# Walking the Interface Between an Antibody and a Knr4/Smi1-like Protein

Target, a Knr4/Smi1-like domain-containing protein from Cardiobacterium (possibly one domain of it): MNLDTYDLPDSYRAYMATRDPAVDAYYTFRERKRPLKDTRTYCLWSLRTIEEKQPVIRTPYYQDYWAQRQQAKHLRNKTAFAFGHATDGDGILFFHPENHGIWEIAPNDSARLLAATFADFFERAVFDREVDLRNFF

Starting antibody, heavy and light variable chains, each numbered sequentially from its first residue: VH: QVQLVQSGAEVKKPGASVKVSCKASGYGSPDISIHWVRQAPGQGLEWMGEIKPIDGKTNYNEKFNTRVTMTRDTSTSTVYMELSSLRSEDTAVYYCVLVNNILPGYYKYYWGQGTTVTVSS VL: DIQLTQSPSFLSASVGDRVTITCSASTSVNPVEWYQQKPGKAPKLLIYTTSNLESGVPSRFSGSGSGTEFTLTISSLQPEDFATYYCHQNSNGRLTFGQGTKLEIK

Computed backbone of the complex, before any changes:
């Protein structure tokens, strides 16, 4: 997969240029003005994980899954790029197609704006761990 | 491509234990689990439990809870299922099944070749 | 505690027949998989995520359904399709299988 064919934030492209294409990275993210115990861990997808998961978002199964929520229209219409997921629950991270804001959406919950830019999101993220997909586990 | 290779057939006496291995190869994912499913001769498929290789957490079917132990070795990408206090009704083919949760509700499944365990006196 | 009940448990049919196997769940599940198993072999995945054909599976196989009712259809039965068929679900993290449907040649 060639990321150059997508409309993506420059900060995300710079981040991905530093990444091993077969290594997923996990980050703990604390929303501003929330208690320390109210944190969530997200997987930022490697290029290989994007290749595996990006097409699934547009399958008939996931079209039905998204159809229950108007906030998911950008994922349903293939106008948003998904780049990660929450390790708890069903949240998918995507860049809003018009402004590249970082949104999390799950079918049973409202879409949430996590950060206005990838740079701001990444500044607040604390590295947790990596998973090398070549090592299988 | 994902492949699962299991250890060879076993013949055991009642009261003994058996430990079956399942080695995974190919491209991995952090959102996988390895399940064990058995099939007695002429019978259906029975789920025994699962292990998540990333953290080693297990979830066992209550029927086997006191007799089954599942472990993993991350350095060799291998999981193990040990069944103790064997009885003749434990005679079955034991399968490991890799479940890749690509996205919530969207799974890919890969099966090992099966390991025949015969329990006879 | 989820139960999957297949109907019928046993089916005798001729080459060329259209065959339908039903899987009923005790509670709403989503999705369901379908497996084919021949004697002495591991189960072979036919349909994943209710309606998607696994790579290498002939297009005569199809799956559908939602909620508590799911169907596997073989549009024109071939000699190699005589086997036992299982439905399966994973919505609670436990692999639950139907009791199986044995499909034999008439």
């Amino acid at each position: 997969m060639n990321l150059d064919t997508y409309d993506l934030p420059d900060s995300y492209r710079a981040y991905m240029a530093t990444r091993d294409p077969a290594v997923d990275a996990y980050y703990t993210f604390r929303e501003r003005k929330r208690p320390l115990k109210d944190t969530r861990t997200y997987c930022l997808w490697s290029l290989r994980t994007i290749e595996e998961k990006q097409p699934v978002i547009r399958t008939p199964y996931y079209q039905d899954y998204w159809a229950q929520r108007q906030q998911a229209k950008h994922l349903r219409n293939k106008t948003a790029f998904a780049f990660g997921h929450a390790t708890d629950g069903d949240g998918i991270l995507f860049f809003h197609p018009e402004n590249h804001g970082i949104w999390e959406i799950a079918p049973n919950d409202s879409a949430r704006l996590l950060a206005a830019t990838f740079a701001d999101f990444f500044e607040r993220a604390v590295f947790d761990r990596e998973v090398d997909l070549r090592n299988f586990f | 491509q994902v492949q699962l290779v299991q250890s060879g057939a076993e013949v055991k006496k009642p009261g003994a234990s058996v430990k079956v291995s399942c080695k995974a190869s190919g491209y991995g994912s952090p959102d996988i689990s390895i399940h064990w499913v058995r099939q007695a001769p002429g019978q259906g498929l029975e789920w025994m439990g699962e292990i998540k290789p990333i953290d080693g957490k297990t979830n066992y079917n209550e029927k086997f809870n006191t007799r089954v132990t599942m472990t993993r070795d991350t350095s060799t990408s291998t999981v193990y299922m040990e069944l103790s206090s064997l009885r003749s009704e434990d005679t079955a083919v034991y399968y490991c099944v890799l479940v890749n949760n690509i996205l919530p509700g969207y799974y890919k499944y890969y099966w090992g070749q099966g390991t025949t365990v015969t329990v006879s006196s | 505690d989820i139960q999957l009940t297949q109907s019928p448990s046993f089916l005798s049919a001729s080459v060329g027949d259209r065959v339908t196997i039903t899987c009923s769940a005790s509670t709403s599940v989503n999705p369901v998989e379908w497996y084919q198993q021949k004697p002495g072999k591991a189960p072979k995945l036919l349909i994943y995520t209710t309606s998607n054909l696994e790579s290498g599976v002939p297009s005569r196989f199809s799956g559908s359904g939602s909620g508590t009712e799911f169907t596997l259809t073989i549009s024109s039965l071939q000699p190699e399709d005589f086997a036992t068929y299982y439905c399966h679900q994973n919505s609670n993290g436990r692999l639950t299988f139907g009791q199986g449907t044995k499909l034999e040649i008439k």

Every structure and every binding effect described here was computed; none was measured in the laboratory.

## The third and second heavy-chain loops

Trial 1 made one heavy-chain replacement, tyrosine 106 to arginine. The binding outlook was likely negative, by a wide margin, and the starting design remained the incumbent. Tyr106, in the third loop, had packed against the target's Val56. With Arg106, the model no longer gave a contact that could be trusted. A charged side chain is probably a poor partner for a small, nonpolar valine.

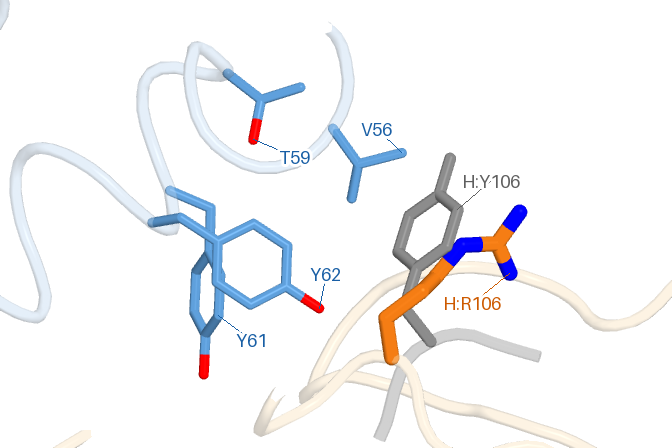
Heavy-chain tyrosine 106 to arginine, with the old side chain in gray, the new one in orange, and the target's Val56, Thr59, Tyr61 and Tyr62 in blue. Dashes in these pictures mark polar contacts in a single prediction; the text goes by what most predictions agree on, which may be fewer bonds.

Trial 2 turned to the second loop, with heavy-chain proline 53 to alanine. The variant was predicted to engage the target about as strongly as the incumbent did, so the proline stayed. Pro53 had packed on the target's Phe137, and Ala53 did the same. Alanine is smaller but still nonpolar, which may be all this spot requires.

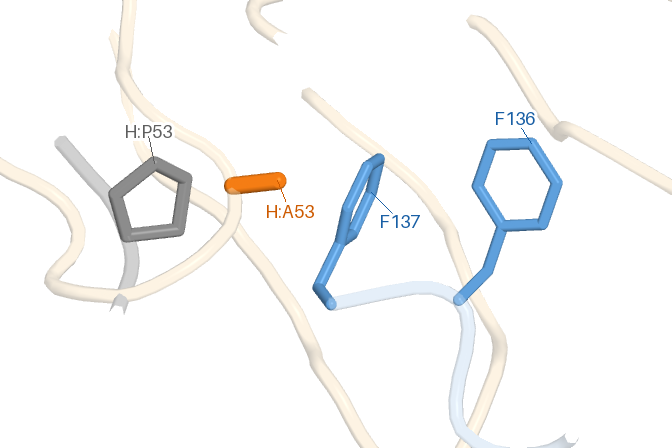
Heavy-chain proline 53 to alanine, near the target's Phe136 and Phe137.

Trial 3 returned to the third loop, with heavy-chain asparagine 100 to histidine. In simulations of the complex, this variant was predicted to bind about as favorably as the incumbent, which was kept. Asn100 had hydrogen-bonded to the target's Glu52; His100 packed against that residue instead. Elsewhere, heavy-chain Tyr27 lost its hydrogen bond to the target's Arg48 and its packing on Leu133. Those losses might suggest a weaker design, so the contacts do not fully explain the even result.

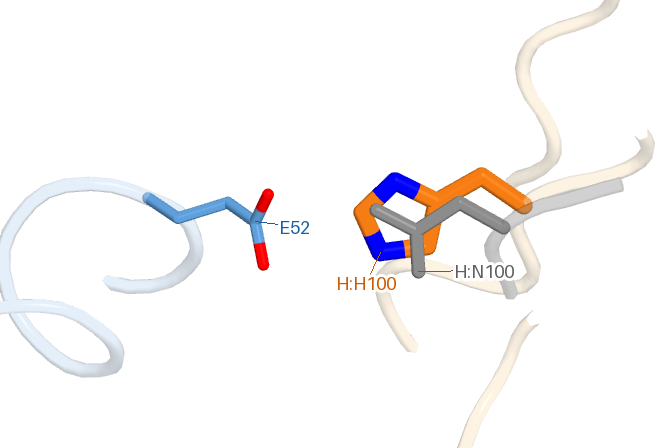
Heavy-chain asparagine 100 to histidine, beside the target's Glu52.

## The first heavy-chain loop and its surroundings

Trial 4 paired two replacements: heavy-chain glycine 28 to tryptophan, in the first loop, and light-chain asparagine 30 to glutamate. Binding to the target probably persisted at about the same level, and neither replacement was carried forward. Gly28 had shared a backbone-to-backbone hydrogen bond with the target's Leu133. Trp28 gave that up and packed on Phe136 and Phe137, while heavy-chain Pro30 gained packing on Phe136 and Ser77 a hydrogen bond to the backbone of Phe137. The light-chain residue only grazed the target's Tyr61, before and after. The new aromatic packing may have offset the lost hydrogen bond, but the two replacements were not tested separately.

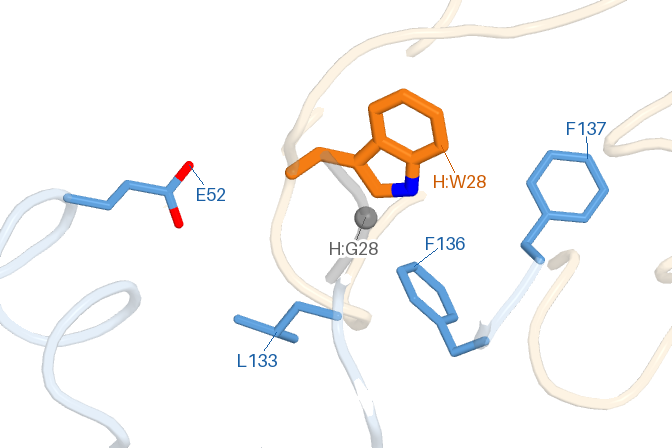
Heavy-chain glycine 28 to tryptophan, with the target's Glu52, Leu133, Phe136 and Phe137.

Consider trial 5, heavy-chain glycine 105 to glutamate, in the third loop. Relative to the incumbent, which stayed in place, the predicted affinity was lowered. Gly105 had made only slight contact with the target's Tyr61, whereas Glu105 both packed on it and hydrogen-bonded to it. The contacts therefore do not explain the decline. It is a useful reminder that a visible new bond does not guarantee a better predicted binder.

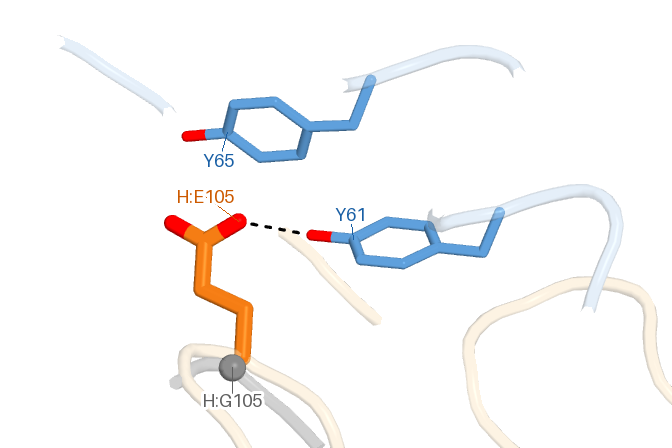
Heavy-chain glycine 105 to glutamate, near the target's Tyr61 and Tyr65.

Trial 6 tested heavy-chain serine 29 to glycine, in the first loop. The binding outlook was likely negative, and the serine was retained. Ser29 had lightly touched the target's Glu52, Leu133 and Phe136; Gly29 kept only the last two. Heavy-chain Tyr27 also lost its hydrogen bond to Arg48. Removing a small polar side chain from beside the charged Glu52 may have cost something.

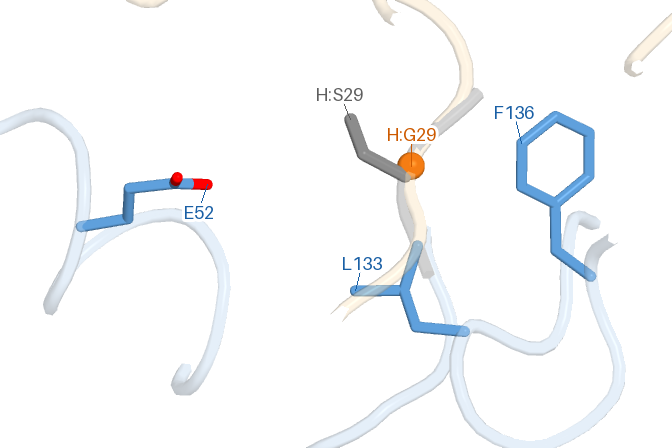
Heavy-chain serine 29 to glycine, with the target's Glu52, Leu133 and Phe136.

Trial 7 combined two heavy-chain replacements, aspartate 31 to serine and tyrosine 106 to valine. The variant was predicted to engage the target far less strongly than the incumbent, which was unchanged. Asp31 had formed a salt bridge with the target's Lys53, and Ser31 made only a glancing contact there. Val106 still packed on Val56 and added Tyr61 and Tyr62, while heavy-chain Ile102 lost its packing on Glu52. The missing charge pairing may have contributed, but the two replacements cannot be judged apart.

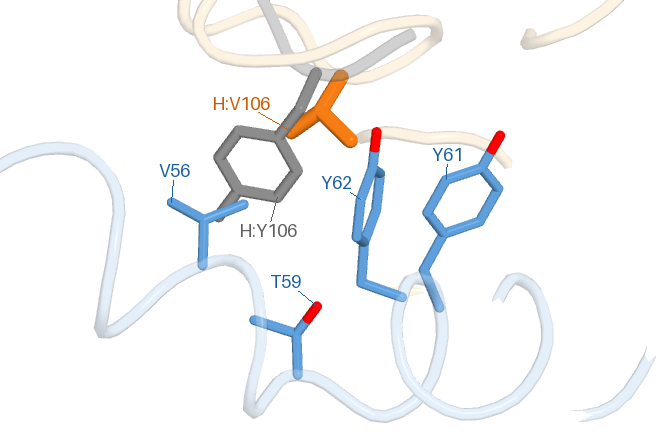
Heavy-chain tyrosine 106 to valine, with the target's Val56, Thr59, Tyr61 and Tyr62.

Trial 8 also paired heavy-chain replacements, both in the first loop: tyrosine 27 to arginine and proline 30 to alanine. In simulations of the complex, this variant was predicted to bind more favorably than the incumbent and took its place, so Arg27 and Ala30 were carried forward. Tyr27 had hydrogen-bonded to the target's Arg48 and packed on Arg48, Leu133 and Arg134. Arg27 packed only on Arg48, a neighbor of like charge. Position 30 made light contacts throughout, with alanine reaching Thr49, Glu52 and Lys53 as well. The salt bridge from Asp31 to Lys53 disappeared, as did Ile102's packing on Glu52. In exchange, the backbone of Gly28 hydrogen-bonded to Arg48, Ser29 hydrogen-bonded to Glu52, and Ile54 packed on Val131. These neighboring gains may account for the improvement better than Arg27's own contacts do, though neither replacement can be credited alone.

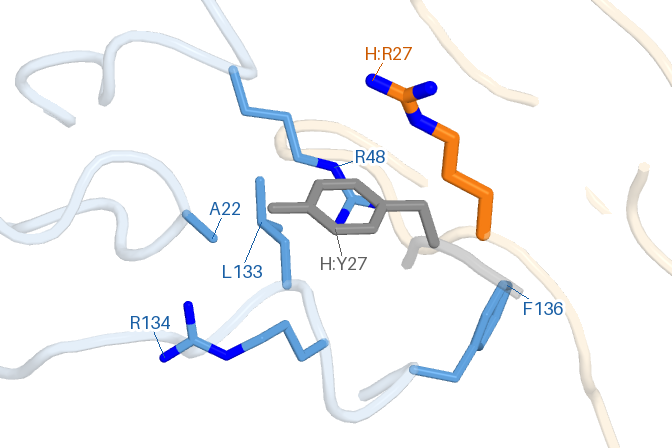
Heavy-chain tyrosine 27 to arginine, with the target's Ala22, Arg48, Leu133, Arg134 and Phe136.

Trial 9 changed the adjacent residue, heavy-chain glycine 28 to asparagine. Binding to the target probably improved again, and Asn28 joined the incumbent. The backbone hydrogen bond from position 28 to the target's Arg48 was preserved. The new side chain packed on Leu133 and Phe136 and hydrogen-bonded to the backbone of Asn135 and Phe136. Because this was a single replacement, the predicted gain belongs to it, plausibly because asparagine's polar side chain can form hydrogen bonds that glycine, lacking one, cannot.

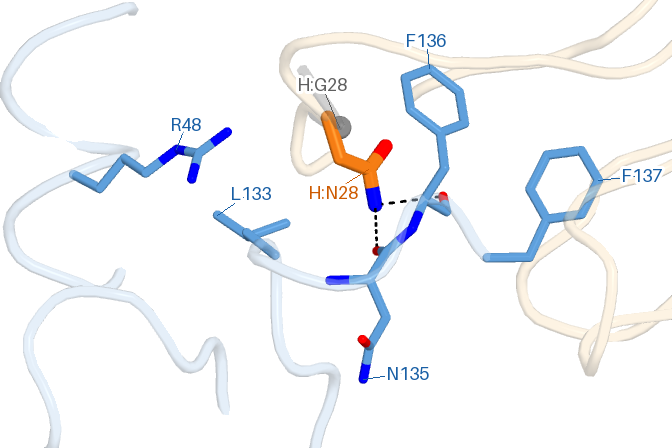
Heavy-chain glycine 28 to asparagine, with the target's Arg48, Leu133, Asn135, Phe136 and Phe137.

Consider trial 10, heavy-chain serine 29 to leucine. Relative to the incumbent, which stood, the predicted affinity was sharply lowered. Ser29 had hydrogen-bonded to the target's Glu52; Leu29 merely brushed it. Asn28 lost its backbone hydrogen bond to Arg48, Asp31 its packing on His85, and Ile54 its packing on Tyr26. Leucine's nonpolar side chain cannot hydrogen-bond to glutamate, which probably contributed.

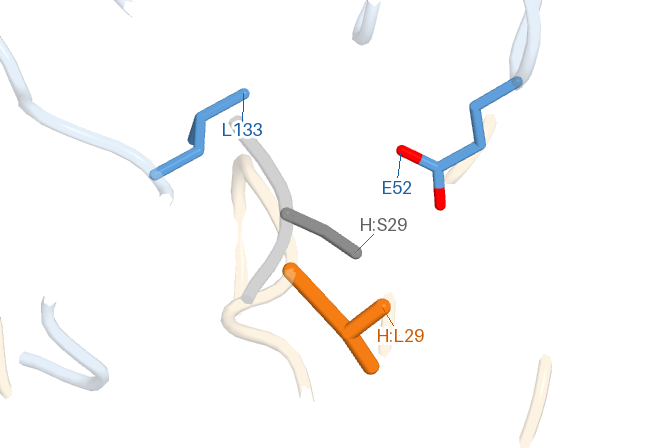
Heavy-chain serine 29 to leucine, with the target's Glu52 and Leu133.

## Between the first and third loops

Trial 11 joined two heavy-chain replacements, aspartate 31 to glutamate and tyrosine 106 to phenylalanine. The binding outlook was likely negative, and neither was kept. Asp31 had packed on the target's His85; Glu31 did so too and added a hydrogen bond. Phe106 packed on Val56, just as Tyr106 had. Ile102 gained packing on Glu52, and Leu103 on Lys53. Nothing in these contacts accounts for the decline, and the two replacements were not separated.

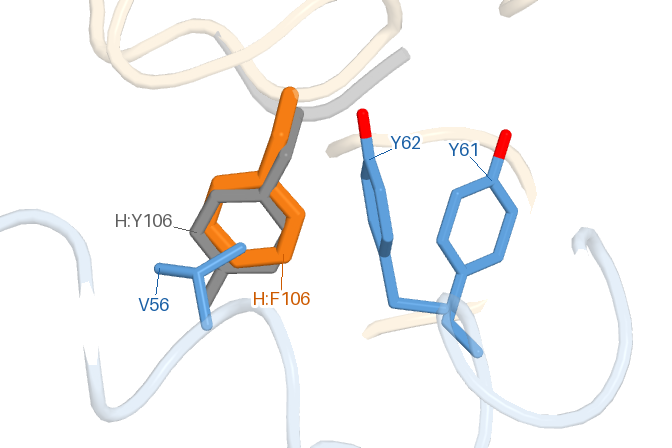
Heavy-chain tyrosine 106 to phenylalanine, with the target's Val56, Tyr61 and Tyr62.

Trial 12 made two first-loop replacements in the heavy chain, arginine 27 to tyrosine and asparagine 28 to tyrosine. The variant was predicted to engage the target less strongly than the incumbent, which kept Arg27 and Asn28. Tyr27 still packed on the target's Arg48, now without the like charge. Tyr28 kept packing on Phe136 but lost the contact with Leu133 and the hydrogen bonds to Arg48 and to the backbone of Asn135 and Phe136. Farther away, Ile102 gained packing on Glu52 and Leu103 on Lys53, while Asp31 lost His85, Ile54 lost Tyr26, and Asn101 lost a backbone hydrogen bond to Lys53. The loss of asparagine's hydrogen bonds is a plausible cause, but the paired design leaves it unproven.

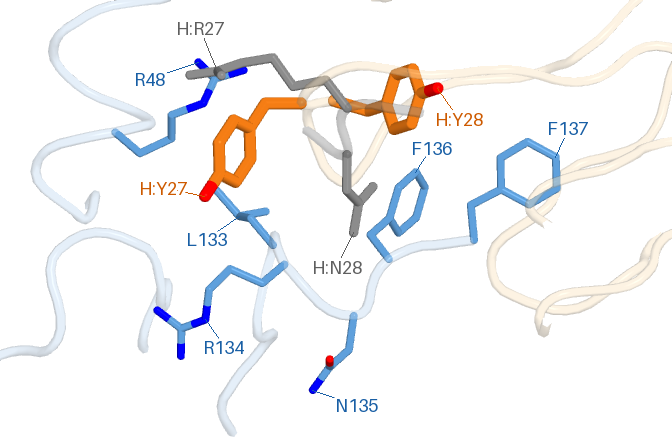
Heavy-chain arginine 27 to tyrosine and asparagine 28 to tyrosine, with the target's Arg48, Leu133, Arg134, Asn135, Phe136 and Phe137.

## The third-loop proline and the second loop

Trial 13 replaced heavy-chain proline 104 with alanine. In simulations of the complex, the variant was predicted to bind far less favorably than the incumbent, so the proline remained. Pro104 had made a backbone hydrogen bond to the target's Tyr62 and packed on Asp90, Ile92 and Pro107. Ala104 kept only the packing on Asp90 and Pro107. Its smaller nonpolar surface may simply cover less of the target.

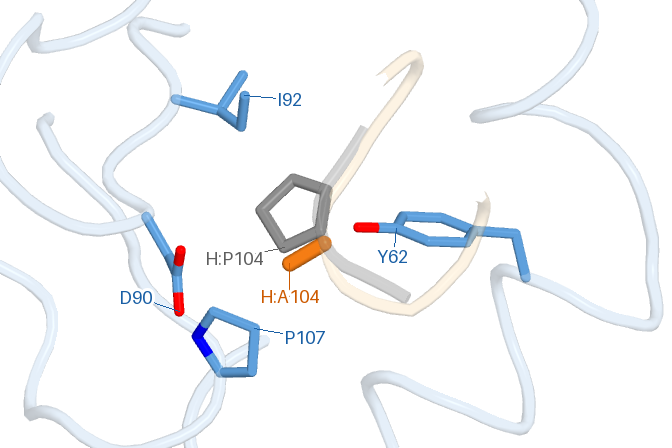
Heavy-chain proline 104 to alanine, with the target's Tyr62, Asp90, Ile92 and Pro107.

Trial 14 combined heavy-chain proline 53 to arginine with light-chain asparagine 30 to glycine. Binding to the target probably deteriorated, and the incumbent held. Pro53 had packed on the target's Phe137. Arg53 kept that contact, added packing on Val131, and hydrogen-bonded to the backbone of Asp132 and Asn135. Light-chain Gly30 lost even the faint touch on Tyr61. Asn28 gained a hydrogen bond to the backbone of Leu133 and Leu103 gained packing on Lys53, while Asp31 lost His85. On balance, the contacts do not explain the result.

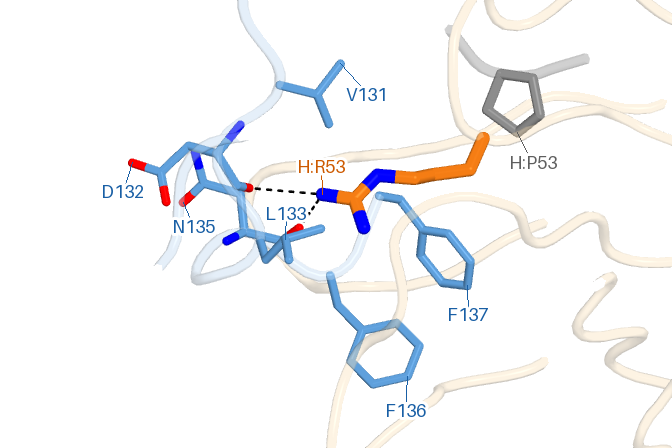
Heavy-chain proline 53 to arginine, with the target's Val131, Asp132, Leu133, Asn135, Phe136 and Phe137.

## The final design

The best design overall was the incumbent from trial 9, carrying heavy-chain Arg27, Asn28 and Ala30, and it was predicted to bind better than the start: VH: QVQLVQSGAEVKKPGASVKVSCKASGRNSADISIHWVRQAPGQGLEWMGEIKPIDGKTNYNEKFNTRVTMTRDTSTSTVYMELSSLRSEDTAVYYCVLVNNILPGYYKYYWGQGTTVTVSS VL: DIQLTQSPSFLSASVGDRVTITCSASTSVNPVEWYQQKPGKAPKLLIYTTSNLESGVPSRFSGSGSGTEFTLTISSLQPEDFATYYCHQNSNGRLTFGQGTKLEIK

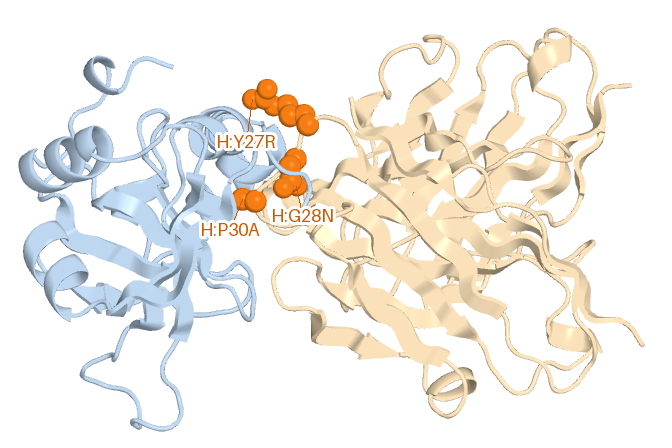
The whole final complex, with the target in pale blue, the binder in pale orange, and the side chains that differ from the start as orange spheres.

## What this target wants from a binder

The predictions favor a heavy-chain-led interface. In the first loop, position 28 favors asparagine, which can hydrogen-bond to the backbone of the target's tail; tryptophan was merely neutral, in an earlier background and alongside another replacement. Position 29 favors a small polar serine near Glu52, since both glycine and leucine did worse. Arg27 and Ala30 helped as a pair, so their separate values are unknown. The salt bridge from Asp31 to Lys53 appears dispensable, because the final design lacks it.

In the third loop, Pro104 and Tyr106 are the residues to protect. Arginine at 106 is clearly disfavored, while valine and phenylalanine were tested only alongside changes at position 31. Gly105 is best left alone, and position 100 tolerates asparagine or histidine near Glu52.

In the second loop, position 53 accepts a small nonpolar residue against Phe137; arginine is doubtful, though it was tested only with a light-chain change. Above all, the predictions advise against judging a replacement by its new contacts alone: several variants gained them and still fared worse.